# Designing a minibinder against a DUF3368 domain-containing protein

The target is a DUF3368 domain-containing protein from Bacteroidota.

Target sequence: MPECVIADTSVLIIFDKIERFEILKEVYQKIYTTPEIVEEFNKPVPDWIIVESVKDKRYQTFIQTQVDIGEASAIALAVEKDDSLLIIDDLKARKLAKRLGIKFTGTLGVINKAKASGLINEIRPLLEKLKEINFRISDNILESLLKRNNE

Starting binder: QNWTPEDLREFFEDYLRKPQKILARRRAARARGITEAEYFGDPFPLDEDAEPITDEEIYEFNMERMAEFVAKLLAQ

This is the structural model for those sequences.
């Protein structure tokens, strides 16, 4: 239920580019992000996205040795929350989150959850839009996702 | 960034609490019957096909990264 769901820069850019920003709101209702990510996104964010600063900047600095500033701010914020979920696509950042024990998903995970929740009818059209904006989907992941969703 | 000895001590003490907090959340999720796939919330093959990460691995990773970071700061 109310988890702190934190969106990384790439996720905001992707859902903006495919013109389906509403999916984030429909699946999660409330999304957190950081000032660092808003700066990278460099566009206004909807009012249902909460911009919250990391309190422990020292920890964020430590994480920045491994990933970029936007990703580090998202990870650091996630650690500060009692129950959080990162929406993050970068492989290096996802591997770090896993090793830190932080929950995460990605763009494809959001789409899968939207379909499973009945918020969208089919995932295939969205996957086609993702390909059009050069979001890379391996054949194995694509096949698995379509199979799970009977498409 | 300029780190005083007191800054380093405070950071080290704060950093030691992070793995404990993370592992407490993970143990609580397991107690509620949440699977590892459900815990990470990712239906990708990364979560399904990858070997599970243990609490010990998470703890050790965090401690090693902290030790590396402190060593770097002391060597400059």
């Amino acid at each position: 239920m109310p988890e702190c769901v934190i969106a990384d820069t790439s996720v905001l850019i992707i859902f903006d580019k495919i013109e389906r920003f509403e999916i984030l709101k429909e699946v999660y209702q409330k999304i957190y992000t950081t000032p660092e990510i808003v700066e990278e996104f460099n566009k206004p964010v909807p009012d249902w996205i909460i911009v919250e600063s990391v309190k422990d900047k020292r920890y964020q600095t430590f994480i920045q040795t491994q990933v970029d500033i936007g990703e580090a701010s998202a990870i650091a914020l996630a650690v500060e929350k009692d129950d959080s979920l990162l929406i993050i696509d970068d492989l290096k950042a996802r591997k770090l989150a896993k090793r830190l024990g932080i929950k995460f998903t990605g763009t494809l995970g959001v789409i899968n959850k939207a379909k499973a929740s009945g918020l969208i009818n089919e995932i295939r059209p969205l996957l086609e839009k993702l390909k059009e904006i050069n979001f890379r989907i391996s054949d194995n992941i694509l096949e698995s996702l379509l199979k799970r969703n009977n498409e | 960034q300029n780190w005083t000895p007191e800054d380093l001590r405070e950071f080290f003490e704060d950093y030691l609490r992070k793995p404990q907090k993370i592992l407490a959340r993970r143990r609580a999720a397991r107690a509620r019957g949440i699977t590892e796939a459900e815990y990470f919330g990712d239906p990708f093959p990364l979560d399904e096909d990858a070997e599970p990460i243990t609490d010990e691995e998470i703890y050790e990773f965090n401690m090693e990264r902290m030790a590396e970071f402190v060593a770097k700061l002391l060597a400059q």

All structures and binding effects described here were computed, and none were measured.

## Step 1: Asp42→Asn + Pro43→Lys

Asp42→Asn + Pro43→Lys greatly weakened predicted binding. In the binder's long loop, Asp42 had formed a salt bridge with target Arg94, and Pro43's backbone had hydrogen-bonded to target Arg148. The variant could not be placed reliably. Adding positive charge near these arginines, or loosening the loop by removing proline, may have been responsible.

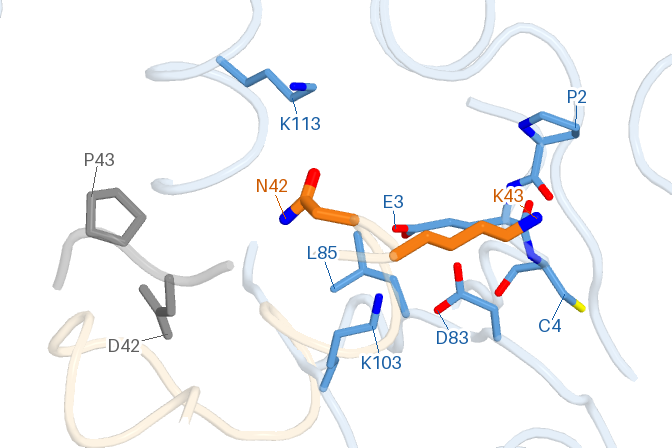
Asp42→Asn + Pro43→Lys with target Asp83, Lys103 and Lys113, showing old side chains in gray, new ones in orange and target residues in blue. Dashes in these pictures mark polar contacts in a single prediction; the text follows the consensus of the predictions, so the two can differ.

## Step 2: Arg25→Tyr + Glu48→Tyr

Owing to Arg25→Tyr + Glu48→Tyr, the modelled complex weakened sharply, and its arrangement became uncertain. Arg25, on the binder's first helix, had hydrogen-bonded to the backbone of target Val79, Lys81 and Asp82. Arginine can donate to several carbonyls at once, which tyrosine cannot. Binder Glu48, in the loop, had no lasting contact to lose.

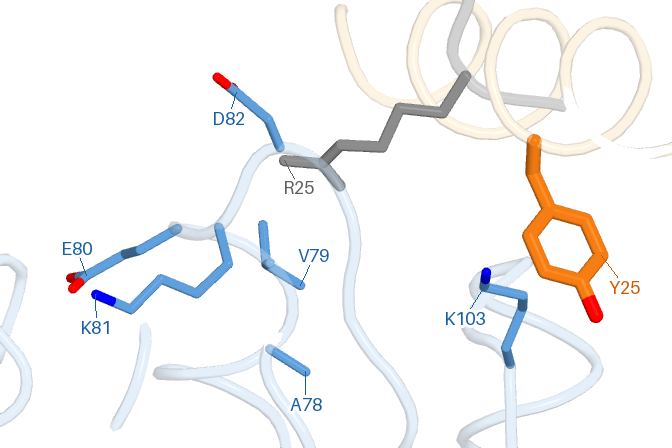
Arg25→Tyr with target Val79, Lys81 and Asp82.

## Step 3: Arg25→Met + Glu48→Asp

My verdict on Arg25→Met + Glu48→Asp, as predicted, was "much worse". Again no dependable binding mode emerged. Methionine is long and flexible like arginine but cannot donate side-chain hydrogen bonds. Since binder position 48 kept its charge this time, suspicion fell mainly on losing Arg25.

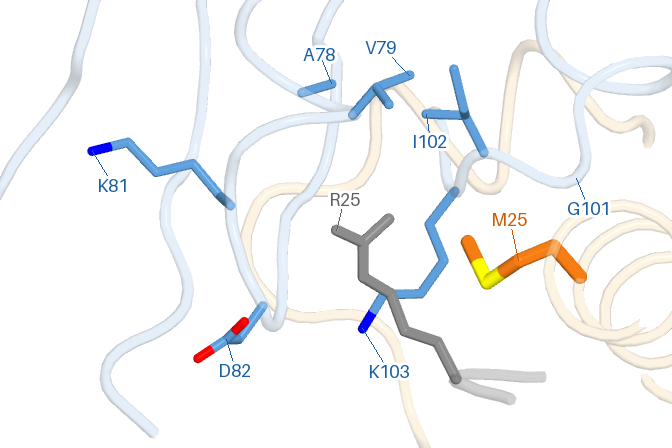
Arg25→Met with target Val79, Lys81 and Asp82.

## Step 4: Asp7→Glu + Tyr15→Phe + Pro45→Gly

Asp7→Glu + Tyr15→Phe + Pro45→Gly strengthened predicted binding. On the binder's first helix, Asp7 had only grazed target Arg58, whereas the longer Glu7 lay against it and formed a salt bridge. Phe15 kept tyrosine's packing against target Tyr59 and Phe62.

In the binder's loop, Gly45 gave up a faint contact with target Ile141, while Gly41 gained a backbone hydrogen bond with target Phe104. No single mutation could be credited, and all three were carried forward in the best design so far.

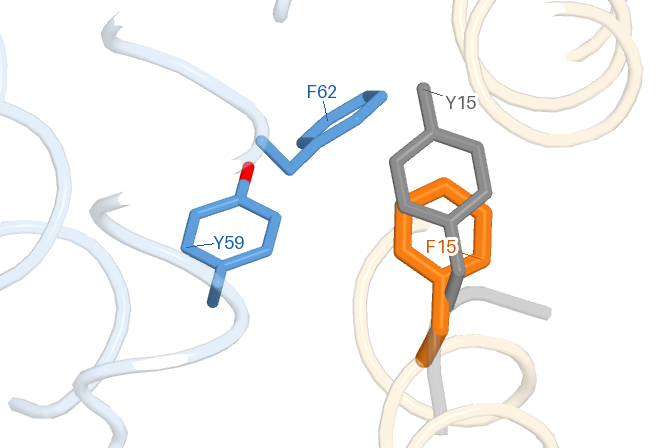
Tyr15→Phe with target Tyr59 and Phe62.

## Step 5: Lys18→Asn + Ile22→Thr + Phe61→Leu

With Lys18→Asn + Ile22→Thr + Phe61→Leu, the predicted complex became far weaker and lacked a trustworthy structure. Binder Lys18 had paired with target Asp56 and rested on Tyr59 and Val79, while binder Ile22 had covered target Val79 and Gly101. Phe61, on the binder's second helix, had packed against target Leu96, Arg99 and Leu100. Every replacement was smaller, so lost packing plausibly compounded the lost charge.

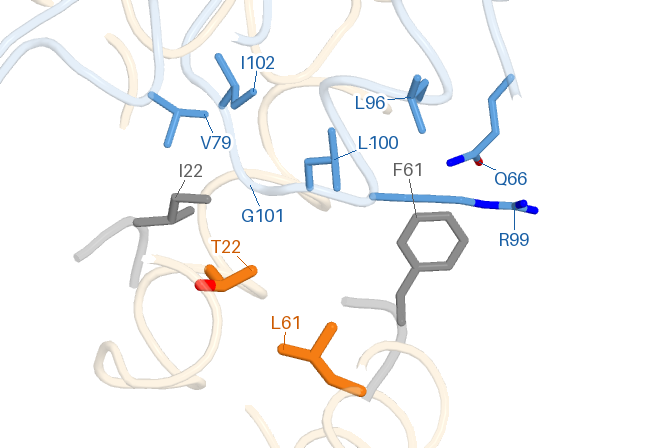
Ile22→Thr + Phe61→Leu with target Val79, Leu96, Leu100 and Gly101.

## Step 6: Phe11→Tyr + Asp47→Trp + Phe61→Gln

Summed up, Phe11→Tyr + Asp47→Trp + Phe61→Gln came out far worse in the prediction. Binder Phe11 had leaned on target Arg58, and binder Asp47 had formed a salt bridge with target Lys98, which tryptophan cannot do. Polar glutamine also seemed a poor partner for the target leucines beneath Phe61. With no reliable model of the complex, these explanations remained tentative.

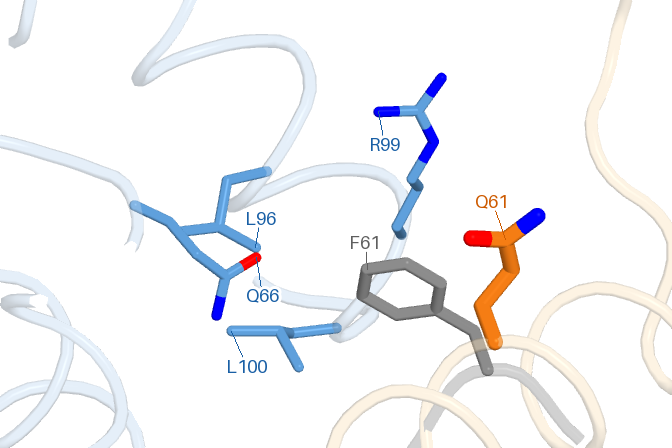
Phe61→Gln with target Leu96, Arg99 and Leu100.

## Step 7: Leu46→Lys + Met66→Arg

Leu46→Lys + Met66→Arg severely reduced predicted binding and left the binder's position unresolved. Leu46, in the binder's loop, had packed against target Ile141, and Met66, on its second helix, had brushed target Phe62. Both mutations put positive charges beside nonpolar neighbors, where shedding water would probably be costly.

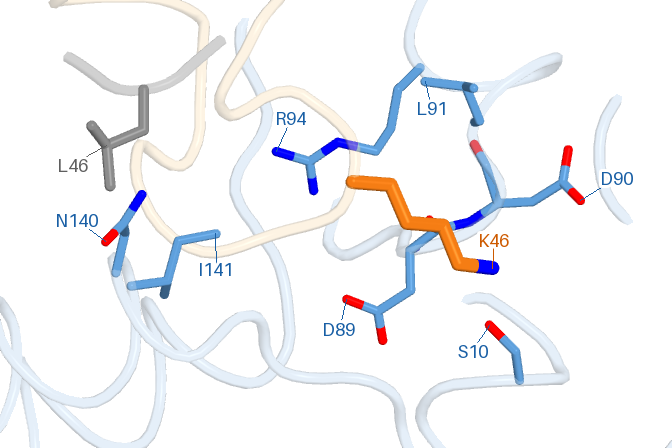
Leu46→Lys with target Arg94, Asn140 and Ile141.

## Step 8: Phe44→Gln + Ile53→Glu

After Phe44→Gln + Ile53→Glu, the computed complex weakened greatly, with no convincing fit. In the binder's loop, Phe44 had lain against target Asn112, Leu145 and Arg148, and Ile53 against target Lys98 and Arg99. Glutamate might seem suited to the latter pair, but lysine and arginine also have long hydrocarbon stems. Nonpolar packing on those stems may have mattered more than charge.

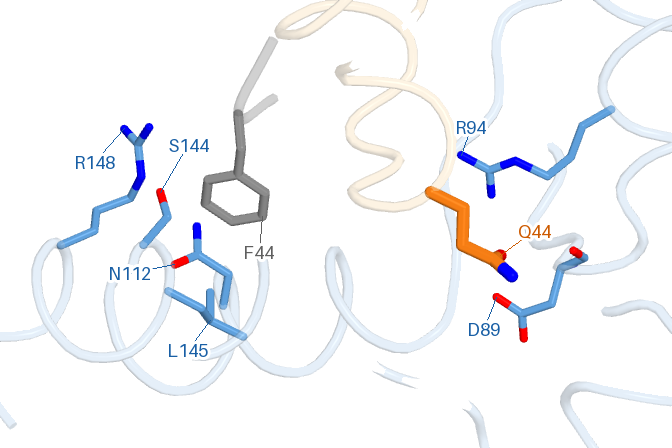
Phe44→Gln with target Asn112, Leu145 and Arg148.

## Step 9: Tyr39→Phe + Gly41→Asp + Asn62→Met

If I had to sum up Tyr39→Phe + Gly41→Asp + Asn62→Met, the prediction was "much worse". Binder Tyr39 had hydrogen-bonded to the backbone of target Gly101 and Phe104 and packed on Ile102 and Lys103, but Phe39 merely skimmed Lys103. Binder Gly41's backbone bonds to target Arg94 and Phe104 gave way to one from Asp41 to Thr105.

Binder Met62 packed more closely on target Leu100 than asparagine had, but Glu7 lost its salt bridge. Disrupted backbone pairing between the two loops was a plausible cause.

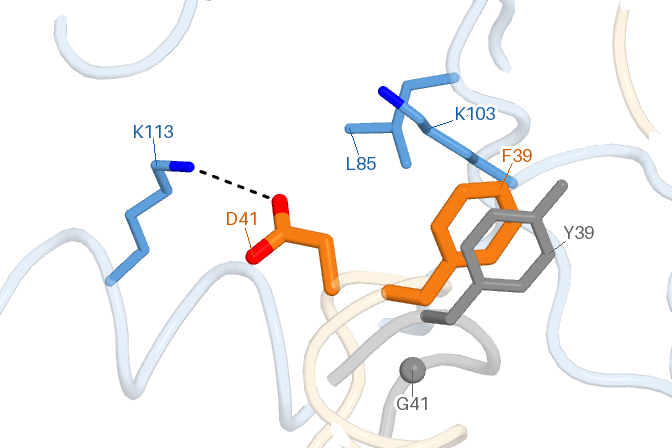
Gly41→Asp + Tyr39→Phe with target Leu85, Lys103 and Lys113.

## Step 10: Tyr39→Phe + Phe40→Asp

Tyr39→Phe + Phe40→Asp weakened predicted binding drastically, leaving no credible placement. Phe40, beside Tyr39 in the binder's loop, had nestled against target Lys98, Gly101 and Phe104. Aspartate offered a small charged group in place of a broad nonpolar ring, although the missing Tyr39 hydroxyl could also have contributed.

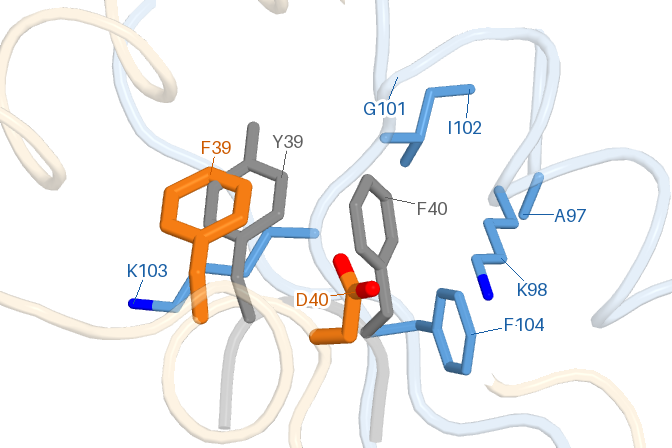
Phe40→Asp + Tyr39→Phe with target Lys98, Gly101, Lys103 and Phe104.

## Step 11: Phe40→Leu + Asn62→Phe

Owing to Phe40→Leu + Asn62→Phe, the predicted complex became much weaker and its geometry doubtful. Leucine kept binder position 40 nonpolar but perhaps could not fill the space beside target Phe104. Binder Asn62 had lightly touched target Tyr59, Phe62, Arg99 and Leu100, so a bulky ring there may have caused crowding.

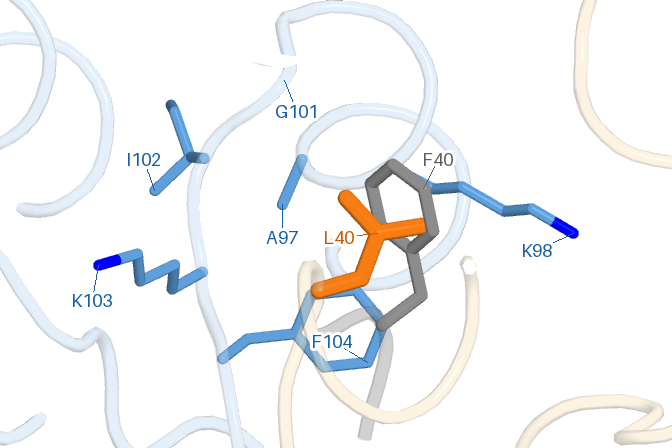
Phe40→Leu with target Lys98, Gly101 and Phe104.

## Step 12: Gln1→Glu + Leu46→Asp + Ile53→Asn

In short, Gln1→Glu + Leu46→Asp + Ile53→Asn was predicted to be far worse. The binder's first residue made no persistent contact in either form. Binder Asp46 lost leucine's packing on target Ile141, and binder Asn53 scarcely reached target Lys98 and Arg99. Binder Tyr39 and Phe40 also lost contacts with target Gly101, suggesting that the two nonpolar residues had helped seat the whole loop.

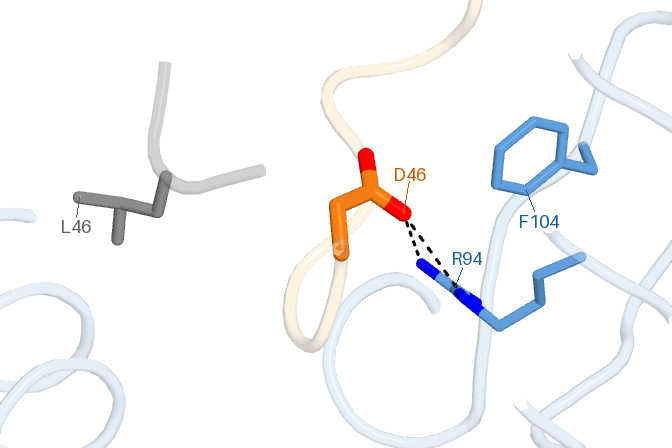
Leu46→Asp with target Arg94 and Phe104.

## Step 13: Arg25→Ile + Phe40→Met + Phe61→Asp

Arg25→Ile + Phe40→Met + Phe61→Asp cut predicted binding steeply, and no dependable complex was found. Isoleucine could not reproduce binder Arg25's hydrogen bonds, which by then also reached target Ala78. Methionine lacked Phe40's flat ring, and aspartate brought charge to the site by target Leu96 and Leu100. Any of these could have contributed.

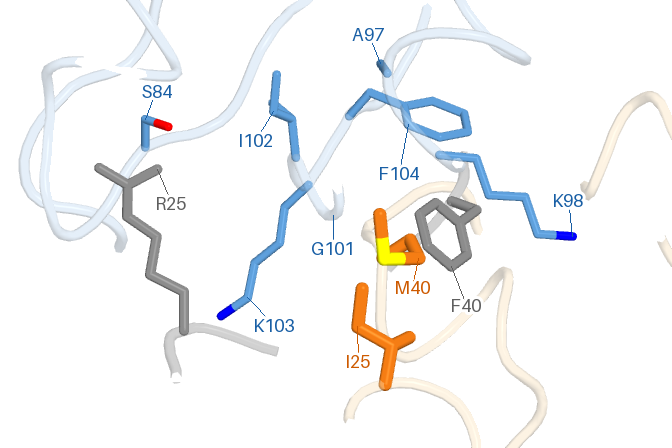
Phe40→Met + Arg25→Ile with target Ser84, Lys98, Gly101 and Phe104.

## Step 14: Ile34→Glu + Asp42→Gly

Through Ile34→Glu + Asp42→Gly, the modelled complex strengthened greatly. Ile34, in the binder's loop, had hardly touched target Lys103, whereas Glu34 formed a salt bridge with it. Binder Asp42 had retained only a slight contact with target Arg94, so Gly42 sacrificed little and may have let the loop relax.

Elsewhere, binder Asn62 gained a hydrogen bond to target Leu100's backbone, while binder Tyr39 lost its bond to Gly101. The salt bridge was an attractive explanation but was not tested alone. Both mutations joined the best design so far.

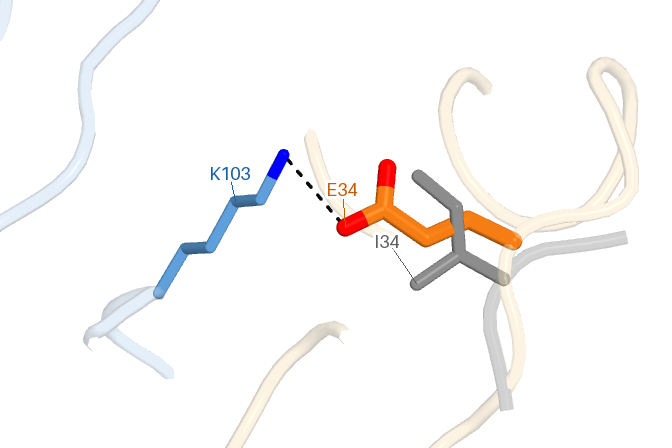
Ile34→Glu with target Lys103.

## Step 15: Phe12→Arg + Pro19→Leu

If I had to sum up Phe12→Arg + Pro19→Leu in a word, the prediction would make it "better". Neither position, both on the binder's first helix, consistently touched the target before or after, so their contacts did not explain the gain. Proline disrupts helices, and leucine may have steadied this one; neighboring Lys18 did gain packing against target Asp56. Both mutations were kept in the best design so far.

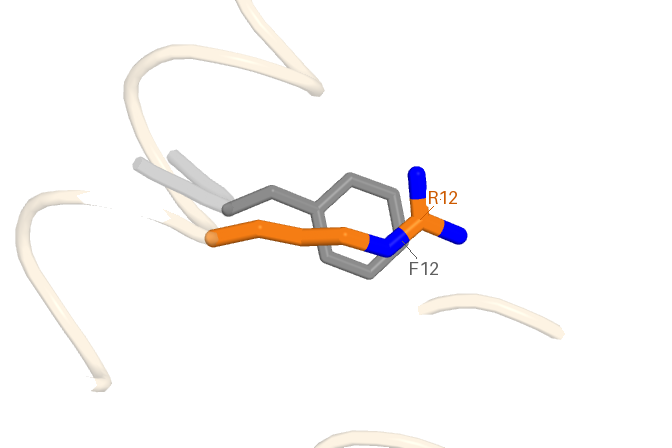
Phe12→Arg, with no target residue near enough to be drawn.

## Step 16: Glu34→Arg + Phe44→Met + Pro52→Arg

Glu34→Arg + Phe44→Met + Pro52→Arg greatly weakened predicted binding. Reversing the charge at binder position 34 removed the salt bridge with target Lys103. Binder Met44 kept phenylalanine's contacts with target Asn112 and Leu145 but lost Arg148. Binder Arg52 grazed target Lys98, where proline had made no regular contact. Placing arginines near target lysines probably introduced repulsion.

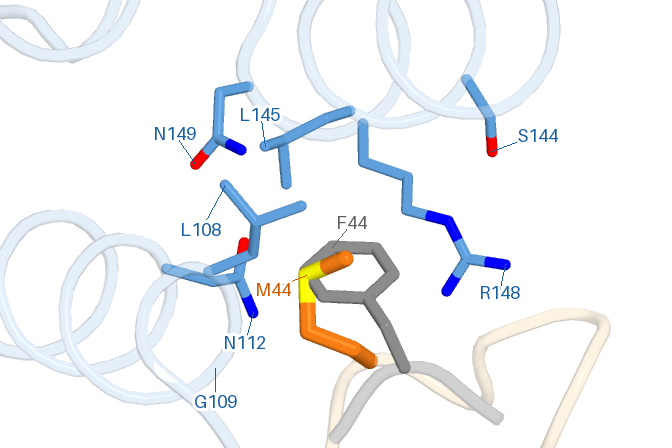
Phe44→Met with target Asn112, Leu145 and Arg148.

## Step 17: Asp14→Tyr + Arg25→Pro + Glu51→Lys

With Asp14→Tyr + Arg25→Pro + Glu51→Lys, the computed complex weakened sharply. Binder Tyr14 replaced a like-charge encounter with target Asp56 by packing on Asp56 and Tyr59, but binder Lys18 lost its contacts with both. Binder Lys51 kept glutamate's backbone bond to target Lys98. Pro25 lost all of arginine's hydrogen bonds and may have distorted the binder's helix, making it the likeliest culprit.

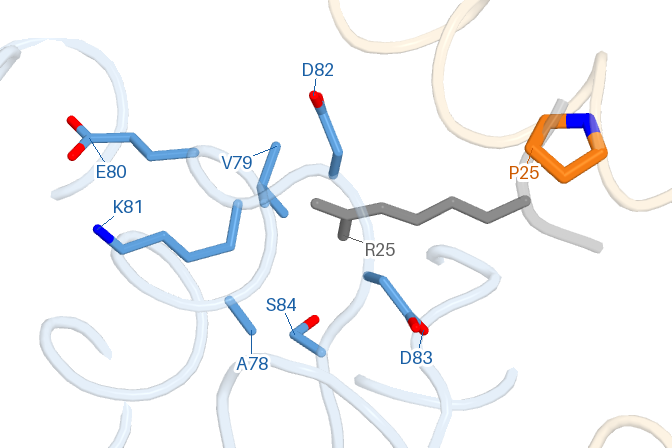
Arg25→Pro with target Ala78, Val79, Lys81 and Asp82.

## Step 18: Glu10→Gln + Phe44→Met + Leu46→Ile

In a word, Glu10→Gln + Phe44→Met + Leu46→Ile was predicted to be roughly neutral. Binder Gln10 lost the salt bridge with target Arg58, Met44 kept only the packing on target Leu145, and Ile46 lost leucine's by then marginal contact with target Ile141. These contacts seemed dispensable, which pointed to the arginines rather than Met44 in step 16. The mutations were not carried forward.

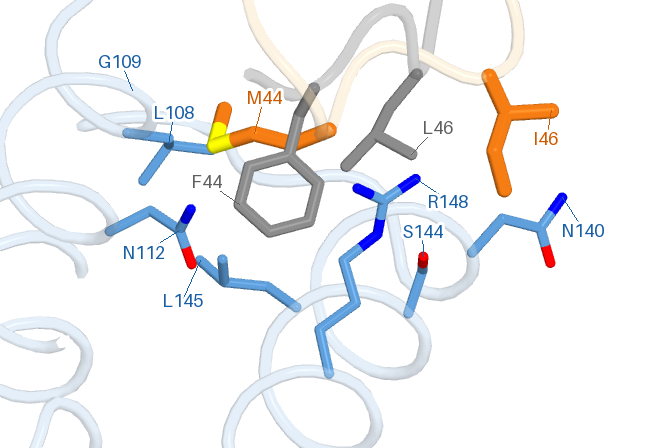
Phe44→Met + Leu46→Ile with target Asn112, Asn140, Leu145 and Arg148.

## The final design

The best design overall came from step 15 and combined Asp7→Glu + Phe12→Arg + Tyr15→Phe + Pro19→Leu + Ile34→Glu + Asp42→Gly + Pro45→Gly. It was predicted to bind far better than the starting binder, with a confidently modelled interface, although Glu7's salt bridge did not persist.

Final binder: QNWTPEELREFREDFLRKLQKILARRRAARARGETEAEYFGGPFGLDEDAEPITDEEIYEFNMERMAEFVAKLLAQ

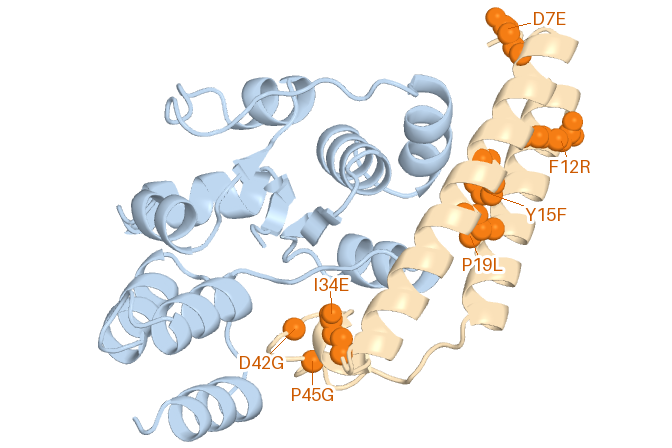
The whole final complex, with the target in pale blue, the binder in pale orange and side chains that differ from the start as orange spheres.

## What this target wants from a binder

The predictions favored arginine at binder position 25, donating hydrogen bonds to the target backbone at Ala78, Val79, Lys81 and Asp82. They also favored phenylalanine at binder position 40, against target Lys98 and Phe104, and at 61, against target Leu96, Arg99 and Leu100. Every variant that replaced one of these fared much worse, though always with other mutations present.

In the binder's loop, the preferred arrangement had Tyr39 and Gly41 pairing with the backbone of target Phe104, an acid at 34 facing target Lys103, and nonpolar Ile53 across target Lys98 and Arg99. Positions 44 and 46 tolerated other nonpolar side chains, and glycine was accepted at 42 and 45. On the first helix, the best models kept aromatic rings at 11 and 15 against target Phe62, Lys18 paired with target Asp56, and leucine in place of proline at 19.

The predictions argued against polar or charged substitutes at the nonpolar packing sites, positive charges near target Lys98 and Lys103, and changes that disturb the loop's backbone pairing.